Antibody Fv variants against a helix-turn-helix transcriptional regulator

The surface this antibody Fv covers belongs to a helix-turn-helix transcriptional regulator from Enterobacterales. It spans short helices and loops from both ends of the chain, mixing aromatic, aliphatic and charged side chains. Nothing here is tested at the bench: structures and binding effects all come from computation.

Target sequence: MNTTFPLNDDFKPIPINGYLSKNDLCNFFRISRSTLNRWIRNGDIPGPEFIGRIEVGWKPEFLKVSRT

Starting design: VH: QVQLVQSGAEVKKPGASVKVSCKASGYTFTFALLHWVRQAPGQGLEWMGETVLKIGHTTYNEKFKGKATMTRDTSTSTAYMELSSLRSEDTAVYYCTINFLLEPGLGYWGQGTLVTVSS VL: DIVMTQTPLSLSVTPGQPASISCRSSQSLLRSDGNTYLEWYLQKPGQSPKLLIYKVSNRASGVPDRFSGSGSGTGFTLKISRVEAEDVGVYYCFQSSFDPLTFGGGTKLEIK

Predicted starting complex, target first:
């Protein structure tokens, strides 16, 4: 059981229906959280969206396939 | 429709190298994972590694580090796998296959590329 | 590496009869996200593999409902309720829960 509130840089986002979390991306790419954070810092992928100061994650359409 | 078209069959001598290509089409953008899978004649399937096509990040099966080099060209939506120092046991069909976050599983497969290594 | 063991190695089935293929992993395939990334593929003679089942029990698009998957932890089963001639080929289980991703050794299905 977590007995303390998370630190700011460890703040767990509040899930929003239809948004993907950092964990979702780490699972898909099979990478560590630190690797994902490095990709975000380097601009390799866009950072998560925010609602106010709350991190909500990524919209799935960034990962959609457009069929022609 | 998503399509994966691979380069043609290759016949090589031991010690040579070969570069197999896999052109992906039928989508405009995604953080897709492209995998390479091999199948030696009469044998089962073996996962070799994967590349995040947008970024170029590759995760190798340790068995194939040093043997295989996986790259891609984002401008042509083409993935490549180069096999070096070919030996007779590298004779196999090599498949590319792709999956997307919201479509679990390896749902899209290339036709396979036979690489034959003979002395 | 996670070893995926399939049984039987081959089976010969009268058309219309059921078939069952077992896959066992050397360790649990359950990930911390609560999902088990166990998949089944059919490779028909001369063709590329085709996805049948993902996440243990979900049929891929276009796969007939006579195919079903089940299991948890280390033990998994693919069932074909009524085998048809088009079902011949080699069936592979596959885990994508942990690196390196690994296939089972295959189960050949034939019509007797």
């Amino acid at each position: 059981m977590n007995t303390t509130f998370p630190l700011n840089d460890d703040f767990k986002p509040i899930p929003i229906n239809g948004y993907l979390s950092k964990n979702d991306l780490c699972n898909f790419f099979r990478i560590s959280r630190s690797t994902l954070n490095r990709w975000i810092r380097n601009g390799d992928i866009p950072g998560p969206e925010f609602i106010g100061r709350i991190e909500v994650g990524w919209k799935p359409e960034f990962l959609k396939v457009s069929r022609t | 429709q998503v399509q994966l078209v691979q380069s043609g069959a290759e016949v090589k001598k031991p010690g040579a190298s070969v570069k197999v290509s896999c052109k992906a089409s039928g989508y405009t953008f995604t953080f897709a994972l492209l995998h390479w899978v091999r199948q030696a004649p009469g044998q089962g399937l073996e996962w070799m590694g994967e590349t995040v096509l947008k970024i170029g990040h590759t995760t190798y099966n340790e068995k194939f580090k040093g043997k295989a080099t996986m790259t891609r060209d984002t401008s042509t939506s083409t993935a490549y796998m180069e096999l070096s120092s070919l030996r007779s046991e590298d004779t196999a069909v090599y498949y590319c296959t792709i999956n997307f976050l919201l479509e679990p599983g390896l749902g899209y497969w290339g036709q396979g590329t036979l690489v034959t290594v003979s002395s | 590496d996670i070893v995926m063991t399939q049984t039987p190695l081959s089976l010969s089935v009268t058309p219309g009869q059921p078939a069952s293929i077992s896959c066992r992993s050397s360790q649990s395939l359950l990930r911390s996200d609560g999902n088990t990334y166990l998949e089944w593929y059919l490779q028909k003679p001369g063709q590329s593999p085709k996805l049948l089942i993902y996440k243990v029990s979900n049929r891929a698009s276009g796969v007939p409902d006579r195919f079903s998957g089940s299991g948890s932890g280390t033990g998994f089963t693919l069932k074909i309720s009524r085998v048809e001639a088009e079902d011949v080929g080699v069936y592979y289980c596959f885990q994508s829960s942990f690196d390196p991703l690994t296939f089972g050794g295959g189960t050949k299905l034939e019509i007797k």

Numbering is sequential along each chain. Binder residues are marked heavy or light; all others belong to the target. Each variant is compared with the template, the best design so far. The first template is the starting design, which has no reliable modelled pose.

Variant 1 is heavy p.Phe100Met + light p.Asp99Asn, in CDR-H3 and CDR-L3, where the old residues have no contacts that can be assigned. It is predicted to bind much better and becomes the template. Heavy Met100 grazes Phe28, and light Asn99 hydrogen-bonds to Arg30. That bond may help anchor the pose, though the mutations' effects cannot be separated.

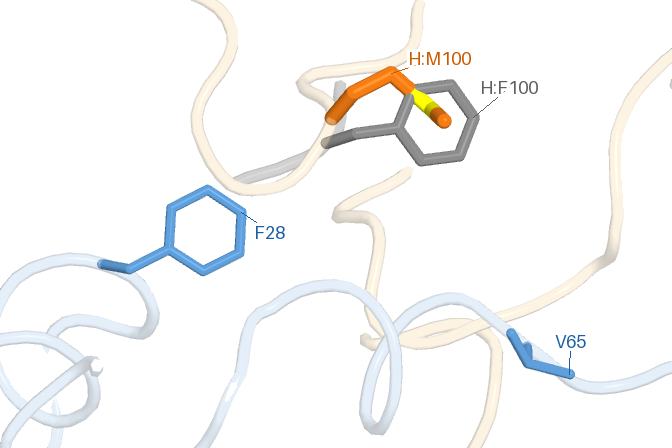
Heavy p.Phe100Met near Phe28 and Val65, with the old side chain gray, the new one orange and target residues blue. Here and below, any dashes link polar atoms that lie close in one sampled model; the description keeps to bonds found in a majority of the models.

Variant 2 is heavy p.Leu33Phe + heavy p.Glu103Tyr. Heavy Leu33, in CDR-H1, rests on the helical pair Phe28 and Phe29, while heavy Glu103, in CDR-H3, has no lasting contact. The modelled interaction gets much weaker, and no reliable pose remains. A rigid ring may not fit where leucine meets the target's own rings.

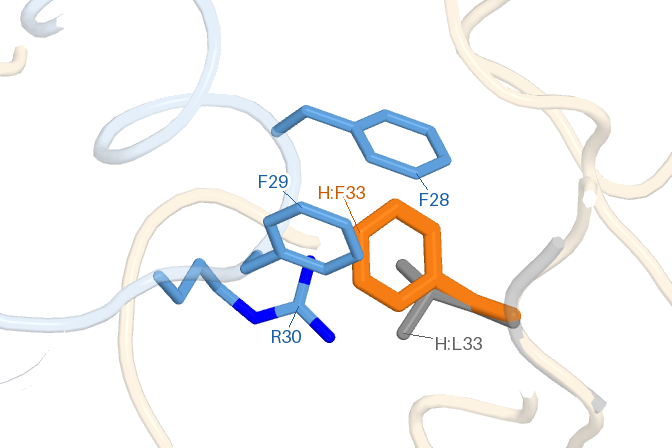
Heavy p.Leu33Phe, overlaid on the template's pose, beside Phe28, Phe29 and Arg30.

Variant 3, heavy p.Leu33Phe + light p.Asp33Val, changes the same leucine along with a CDR-L1 aspartate that hydrogen-bonds to Asn27. The pair is predicted to impair binding severely, again leaving the pose uncertain. The shared phenylalanine is suspect, but valine also cannot make the aspartate's bond.

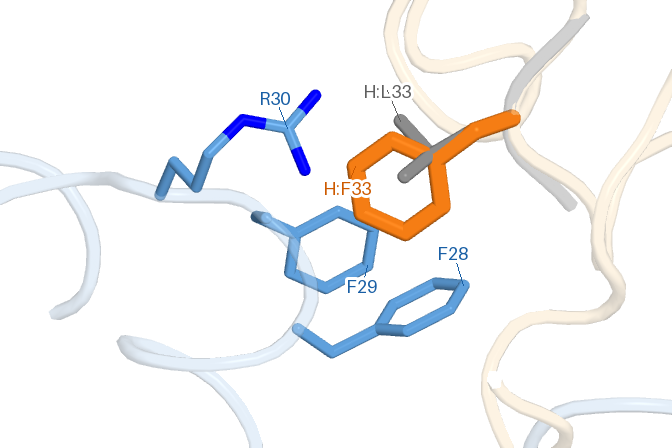
Heavy p.Leu33Phe, placed in the template's pose, with Phe28, Phe29 and Arg30.

Variant 4 is heavy p.Gly26Asp + heavy p.Leu33Trp, both in CDR-H1. The glycine brushes Arg67, and the leucine lies against Phe28 and Phe29. This is computed to be highly unfavorable, with no dependable pose. Failure with a still larger ring suggests limited room at heavy position 33, although the added aspartate may contribute.

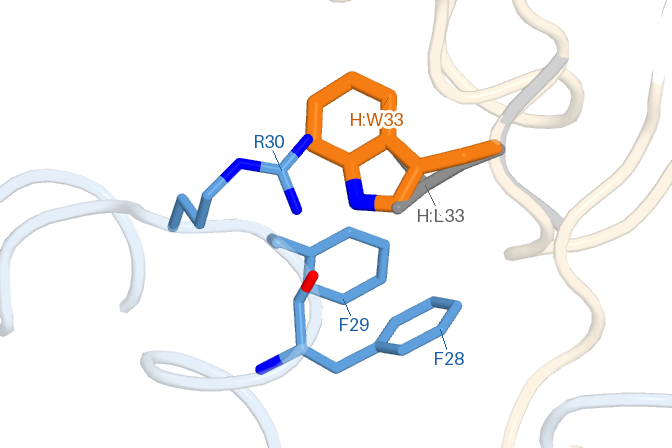
Heavy p.Leu33Trp, overlaid on the template's pose, beside Phe28, Phe29 and Arg30.

Variant 5 is light p.Arg31Leu + light p.Ser96Asn. The CDR-L1 arginine hydrogen-bonds to the backbone of Asn27, and the CDR-L3 serine only skims Arg30. Predicted binding is far worse, and the Fv cannot be placed reliably. Leucine's side chain has no hydrogen-bond donor, so a lost polar anchor is a plausible cause.

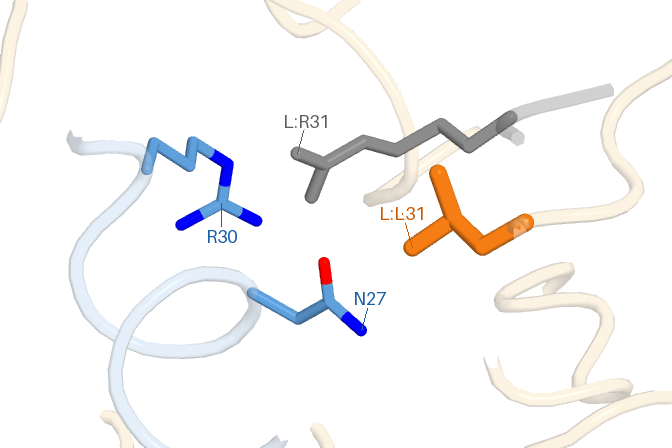
Light p.Arg31Leu near Asn27 and Arg30.

Variant 6 reworks CDR-H3 with heavy p.Met100Phe + heavy p.Leu101Pro + heavy p.Glu103Tyr. The methionine grazes Phe28, the leucine touches Leu20, Phe28 and Leu63, and the glutamate has no steady partner. The modelled interaction gets stronger, and this becomes the template.

In a shifted pose, heavy Phe100 meets Phe11 and Val65, heavy Pro101 meets Phe29 and Leu63, and heavy Tyr103 spreads across Phe11, Lys12, Pro13 and Val65. Backbone hydrogen bonds form from heavy Gly26 to Thr68 and from heavy Leu102 to Ile14, while heavy Leu33 leaves Phe28. The rings probably suit this largely nonpolar patch, and proline may stiffen the loop, but no mutation is isolated. The return of phenylalanine shows that methionine is not essential.

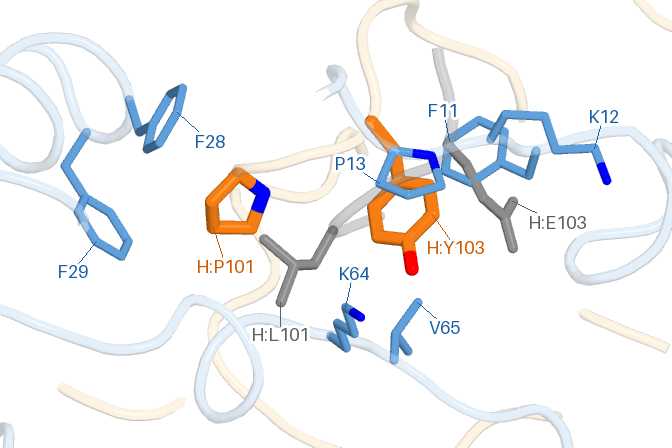
Heavy p.Leu101Pro + heavy p.Glu103Tyr near Phe11, Pro13, Phe29 and Val65, with the old binder overlaid on the new pose.

Variant 7 is heavy p.Gly26Phe + heavy p.Tyr103Ser + light p.Ser96Gly. The glycine bonds to the Thr68 backbone, the tyrosine covers Phe11 to Pro13 and Val65, and the serine skims Arg30. Together the mutations are predicted to be harmful. The pose moves: heavy Phe26 lands on Leu63, heavy Ser103 holds nothing steadily, and light Gly96 still skims Arg30. Losing both the ring and CDR-H1's bonds to Ser66 and Thr68 likely outweighs the new packing.

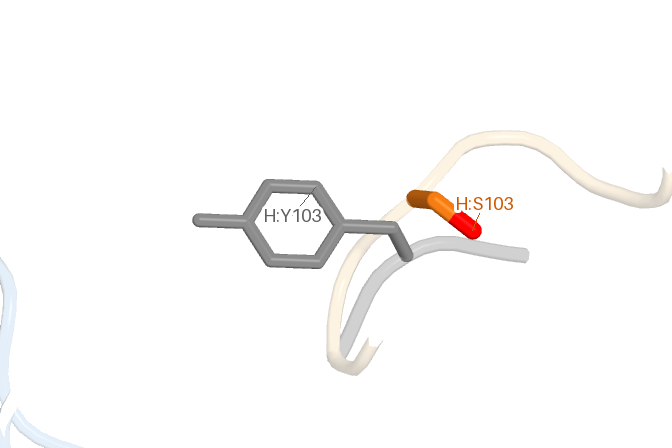
Heavy p.Tyr103Ser, with the old binder overlaid on the new pose and no target residue near enough to draw.

Variant 8, light p.Asp33Ile + light p.Ser61His, alters residues in CDR-L1 and CDR-L2. In this template the aspartate only brushes Asn27, and the serine Pro6 and Asp10. It is predicted to bind worse. Light Ile33 grazes Asn23 and Asn27, and light His61 grazes Pro6. These faint contacts explain little, but the pose shifts and CDR-H1 loses backbone bonds to Ser66 and Thr68.

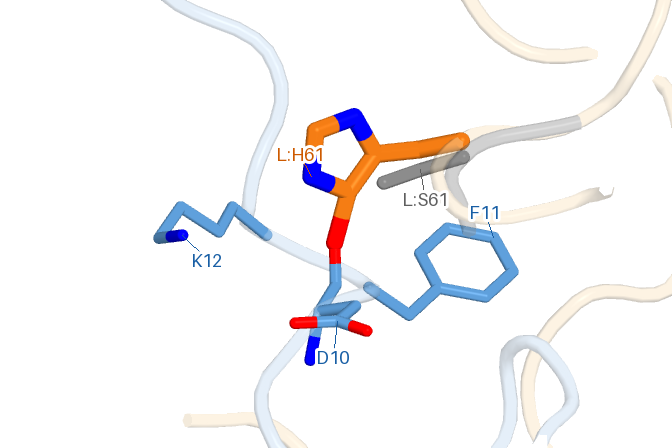
Light p.Ser61His near Asp10, Phe11 and Lys12, with the old binder overlaid on the new pose.

Variant 9 is heavy p.Val52Ile + heavy p.Tyr103Gln + light p.Asn99Phe. The CDR-H2 valine touches Phe29, the tyrosine covers the Phe11 patch, and the asparagine bonds to the Arg30 backbone. The set is computed to be strongly unfavorable. Heavy Ile52 adds Trp39, heavy Gln103 moves to Pro13 and Ile14, bonding to the latter's backbone, and light Phe99 lies on Arg30 without a bond. The shifted pose also breaks CDR-H1's backbone bonds, so the gains apparently fall short of the losses.

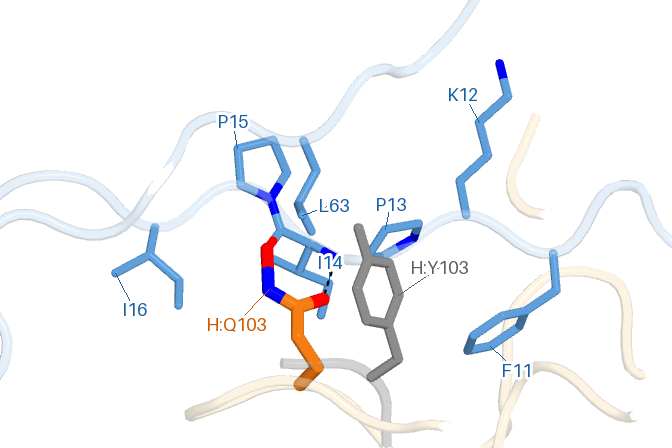
Heavy p.Tyr103Gln near Phe11, Pro13, Ile14 and Leu63.

Variant 10, heavy p.Leu33Arg + heavy p.Pro104Phe, replaces a leucine resting on Phe29 and a CDR-H3 proline resting on Ile14. The modelled interaction weakens sharply, and no trustworthy pose is found. Arginine is long and charged for a nonpolar site near Arg30, and removing proline may disturb the loop.

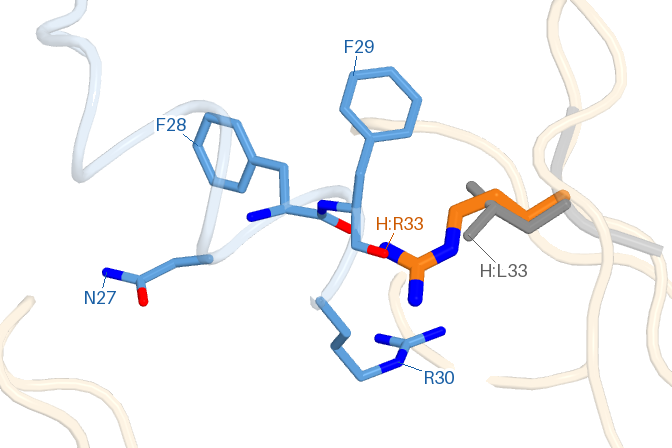
Heavy p.Leu33Arg, overlaid on the template's pose, among Asn27, Phe28, Phe29 and Arg30.

Variant 11 is heavy p.Tyr27Lys + heavy p.Tyr103Leu. The first tyrosine, in CDR-H1, touches Val65 and bonds through its backbone to Thr68; the second covers the Phe11 patch. This is predicted to impair binding. The pose shifts, heavy Lys27 only brushes Ser66, and heavy Leu103 has no steady contact. Hydrophobicity alone seems a poor substitute for a broad ring, although two rings are lost at once.

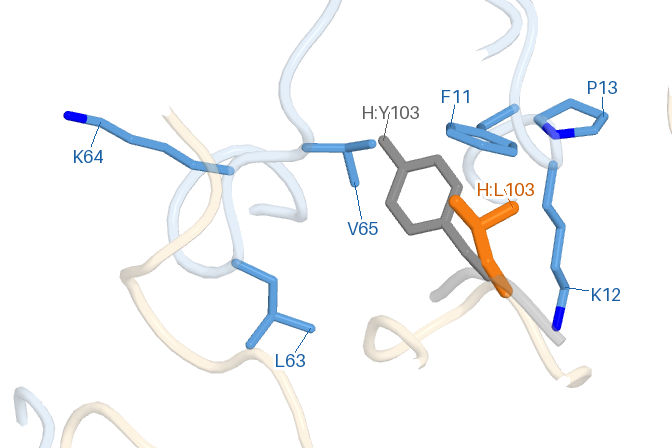
Heavy p.Tyr103Leu near Phe11, Pro13, Leu63 and Val65.

Variant 12 is heavy p.Thr28Ser + light p.Tyr37Asp. The CDR-H1 threonine lies against Ser66 and hydrogen-bonds to its backbone, while the CDR-L1 tyrosine grazes Ile14. The pair is predicted to improve binding and is carried forward as the template. Heavy Ser28 keeps the bonds without the packing, and light Asp37 has no lasting contact. Light Lys44 gains a hydrogen bond to Thr4, but the contacts at the mutated sites do not explain the improvement.

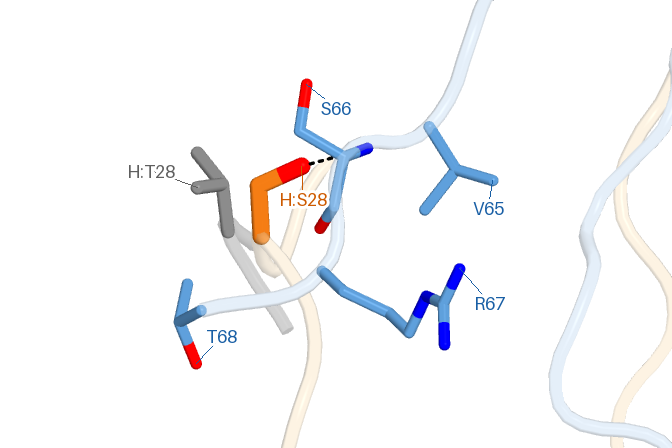
Heavy p.Thr28Ser beside Val65, Ser66, Arg67 and Thr68.

Variant 13 is heavy p.Leu102Phe + heavy p.Tyr103Met. The leucine sits among Phe28, Pro60, Leu63 and Lys64, and the tyrosine now also touches Lys64 and bonds to the Val65 backbone. It is predicted to bind much worse. Heavy Phe102 keeps the backbone bond to Ile14 but trades Phe28 and Lys64 for Ile16 and Leu20. Heavy Met103 retains only Phe11 and Pro13, and heavy Pro101 leaves Phe29. The loop probably no longer bridges the target's two ends as well.

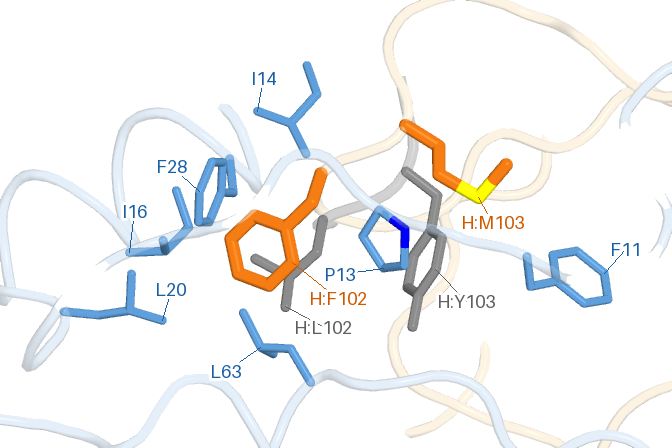
Heavy p.Leu102Phe + heavy p.Tyr103Met among Phe11, Pro13, Ile16, Leu20, Phe28 and Leu63.

Variant 14 is heavy p.Val52Ile + light p.Asp33Asn. The valine touches Phe29, and the aspartate now sits near the like charge of Asp24. The modelled interaction gets weaker. Yet heavy Ile52 adds Trp39, light Asn33 bonds to Asn27, and light Asn99 gains a bond to Arg30, while heavy Val2 loses Phe11. These contacts do not account for the result, though isoleucine here also featured in variant 9.

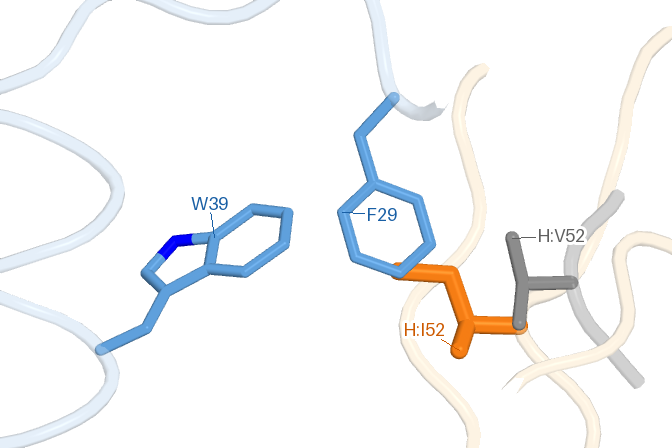
Heavy p.Val52Ile near Phe29 and Trp39.

Variant 15 is heavy p.Ile55Val + heavy p.Phe100Asn. The CDR-H2 isoleucine contacts Trp39 and Asp44, and the phenylalanine contacts Phe11 and Val65. The change is predicted to be very harmful, leaving no reliable pose. Both mutations remove nonpolar surface, and polar asparagine probably suits this site less than phenylalanine or methionine.

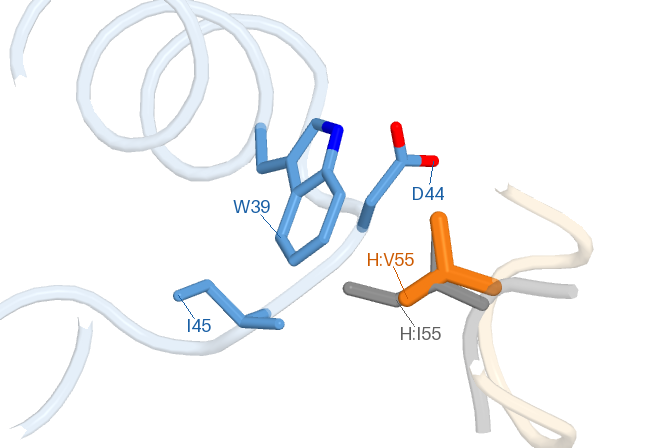
Heavy p.Ile55Val near Trp39, Asp44 and Ile45.

Variant 16 is heavy p.Val52Ala + heavy p.Tyr108Pro. The valine touches Phe29, while the CDR-H3 tyrosine lies on Asn8 and Phe11 and bonds to the Asn8 backbone. The result is computed to be unfavorable. Heavy Ala52 merely brushes Trp39, heavy Pro108 holds nothing steadily, and the contacts with Phe11 from heavy Val2 and with Thr4 from light Lys44 disappear. Both replacements seem too short to reach the old partners.

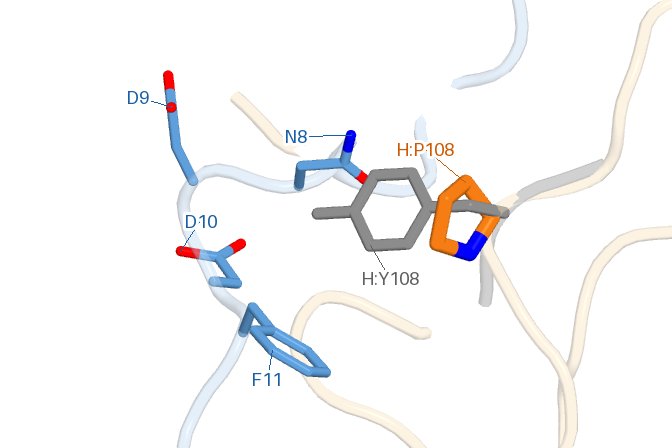
Heavy p.Tyr108Pro near Asn8, Asp9, Asp10 and Phe11.

Variant 17 is heavy p.Pro101Phe + light p.Ser32Thr + light p.Ser96Asp. The proline nestles against Phe28, Phe29 and Leu63; the first serine has no steady contact, and the second skims Arg30. Predicted binding is far worse, with no dependable pose. A site that accepts leucine and proline may be too tight for phenylalanine, though the light mutations could share the blame.

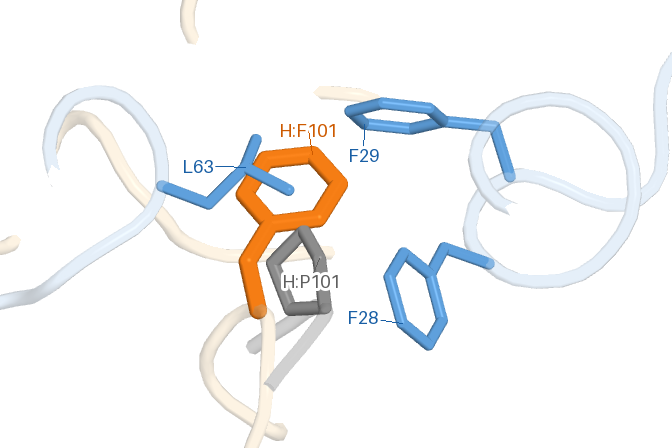
Heavy p.Pro101Phe, overlaid on the template's pose, against Phe28, Phe29 and Leu63.

The best design overall is variant 12, carrying heavy p.Thr28Ser + heavy p.Leu101Pro + heavy p.Glu103Tyr + light p.Tyr37Asp + light p.Asp99Asn. It is predicted to bind much better than the start, with moderate confidence in the modelled interface.

Final design: VH: QVQLVQSGAEVKKPGASVKVSCKASGYSFTFALLHWVRQAPGQGLEWMGETVLKIGHTTYNEKFKGKATMTRDTSTSTAYMELSSLRSEDTAVYYCTINFPLYPGLGYWGQGTLVTVSS VL: DIVMTQTPLSLSVTPGQPASISCRSSQSLLRSDGNTDLEWYLQKPGQSPKLLIYKVSNRASGVPDRFSGSGSGTGFTLKISRVEAEDVGVYYCFQSSFNPLTFGGGTKLEIK

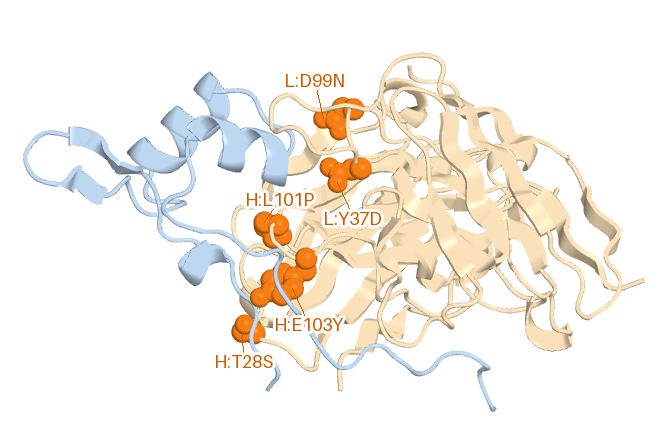
The whole final complex, with the target pale blue, the binder pale orange and side chains that differ from the start as orange spheres.

The predictions favor a binder that fits compact nonpolar side chains against the target's helices: heavy Leu33, Val52, Pro101 and Leu102 around Phe28, Phe29 and Leu63. Heavy Phe31 joins them, and heavy Ile55 covers Trp39. The loop patch around Phe11 and Val65 appears to want aromatic rings, supplied by heavy Tyr27, Phe100, Tyr103 and Tyr108. Polar contacts complete the modelled interface: backbone bonds from heavy Gly26, Ser28 and Leu102 to Thr68, Ser66 and Ile14, hydrogen bonds from light Arg31 to Asn27, and a salt bridge from heavy Glu50 to Arg30. The light framework also rests on Thr4 and Phe5.

Because mutations always come in groups, single-position preferences remain inferences. The predictions argue against bulky or charged residues at heavy position 33, rings at heavy 101 and 102, resizing heavy Val52, stripping the rings from the Phe11 patch, removing light Arg31, and changes that pull CDR-H1 off the target's C-terminal backbone.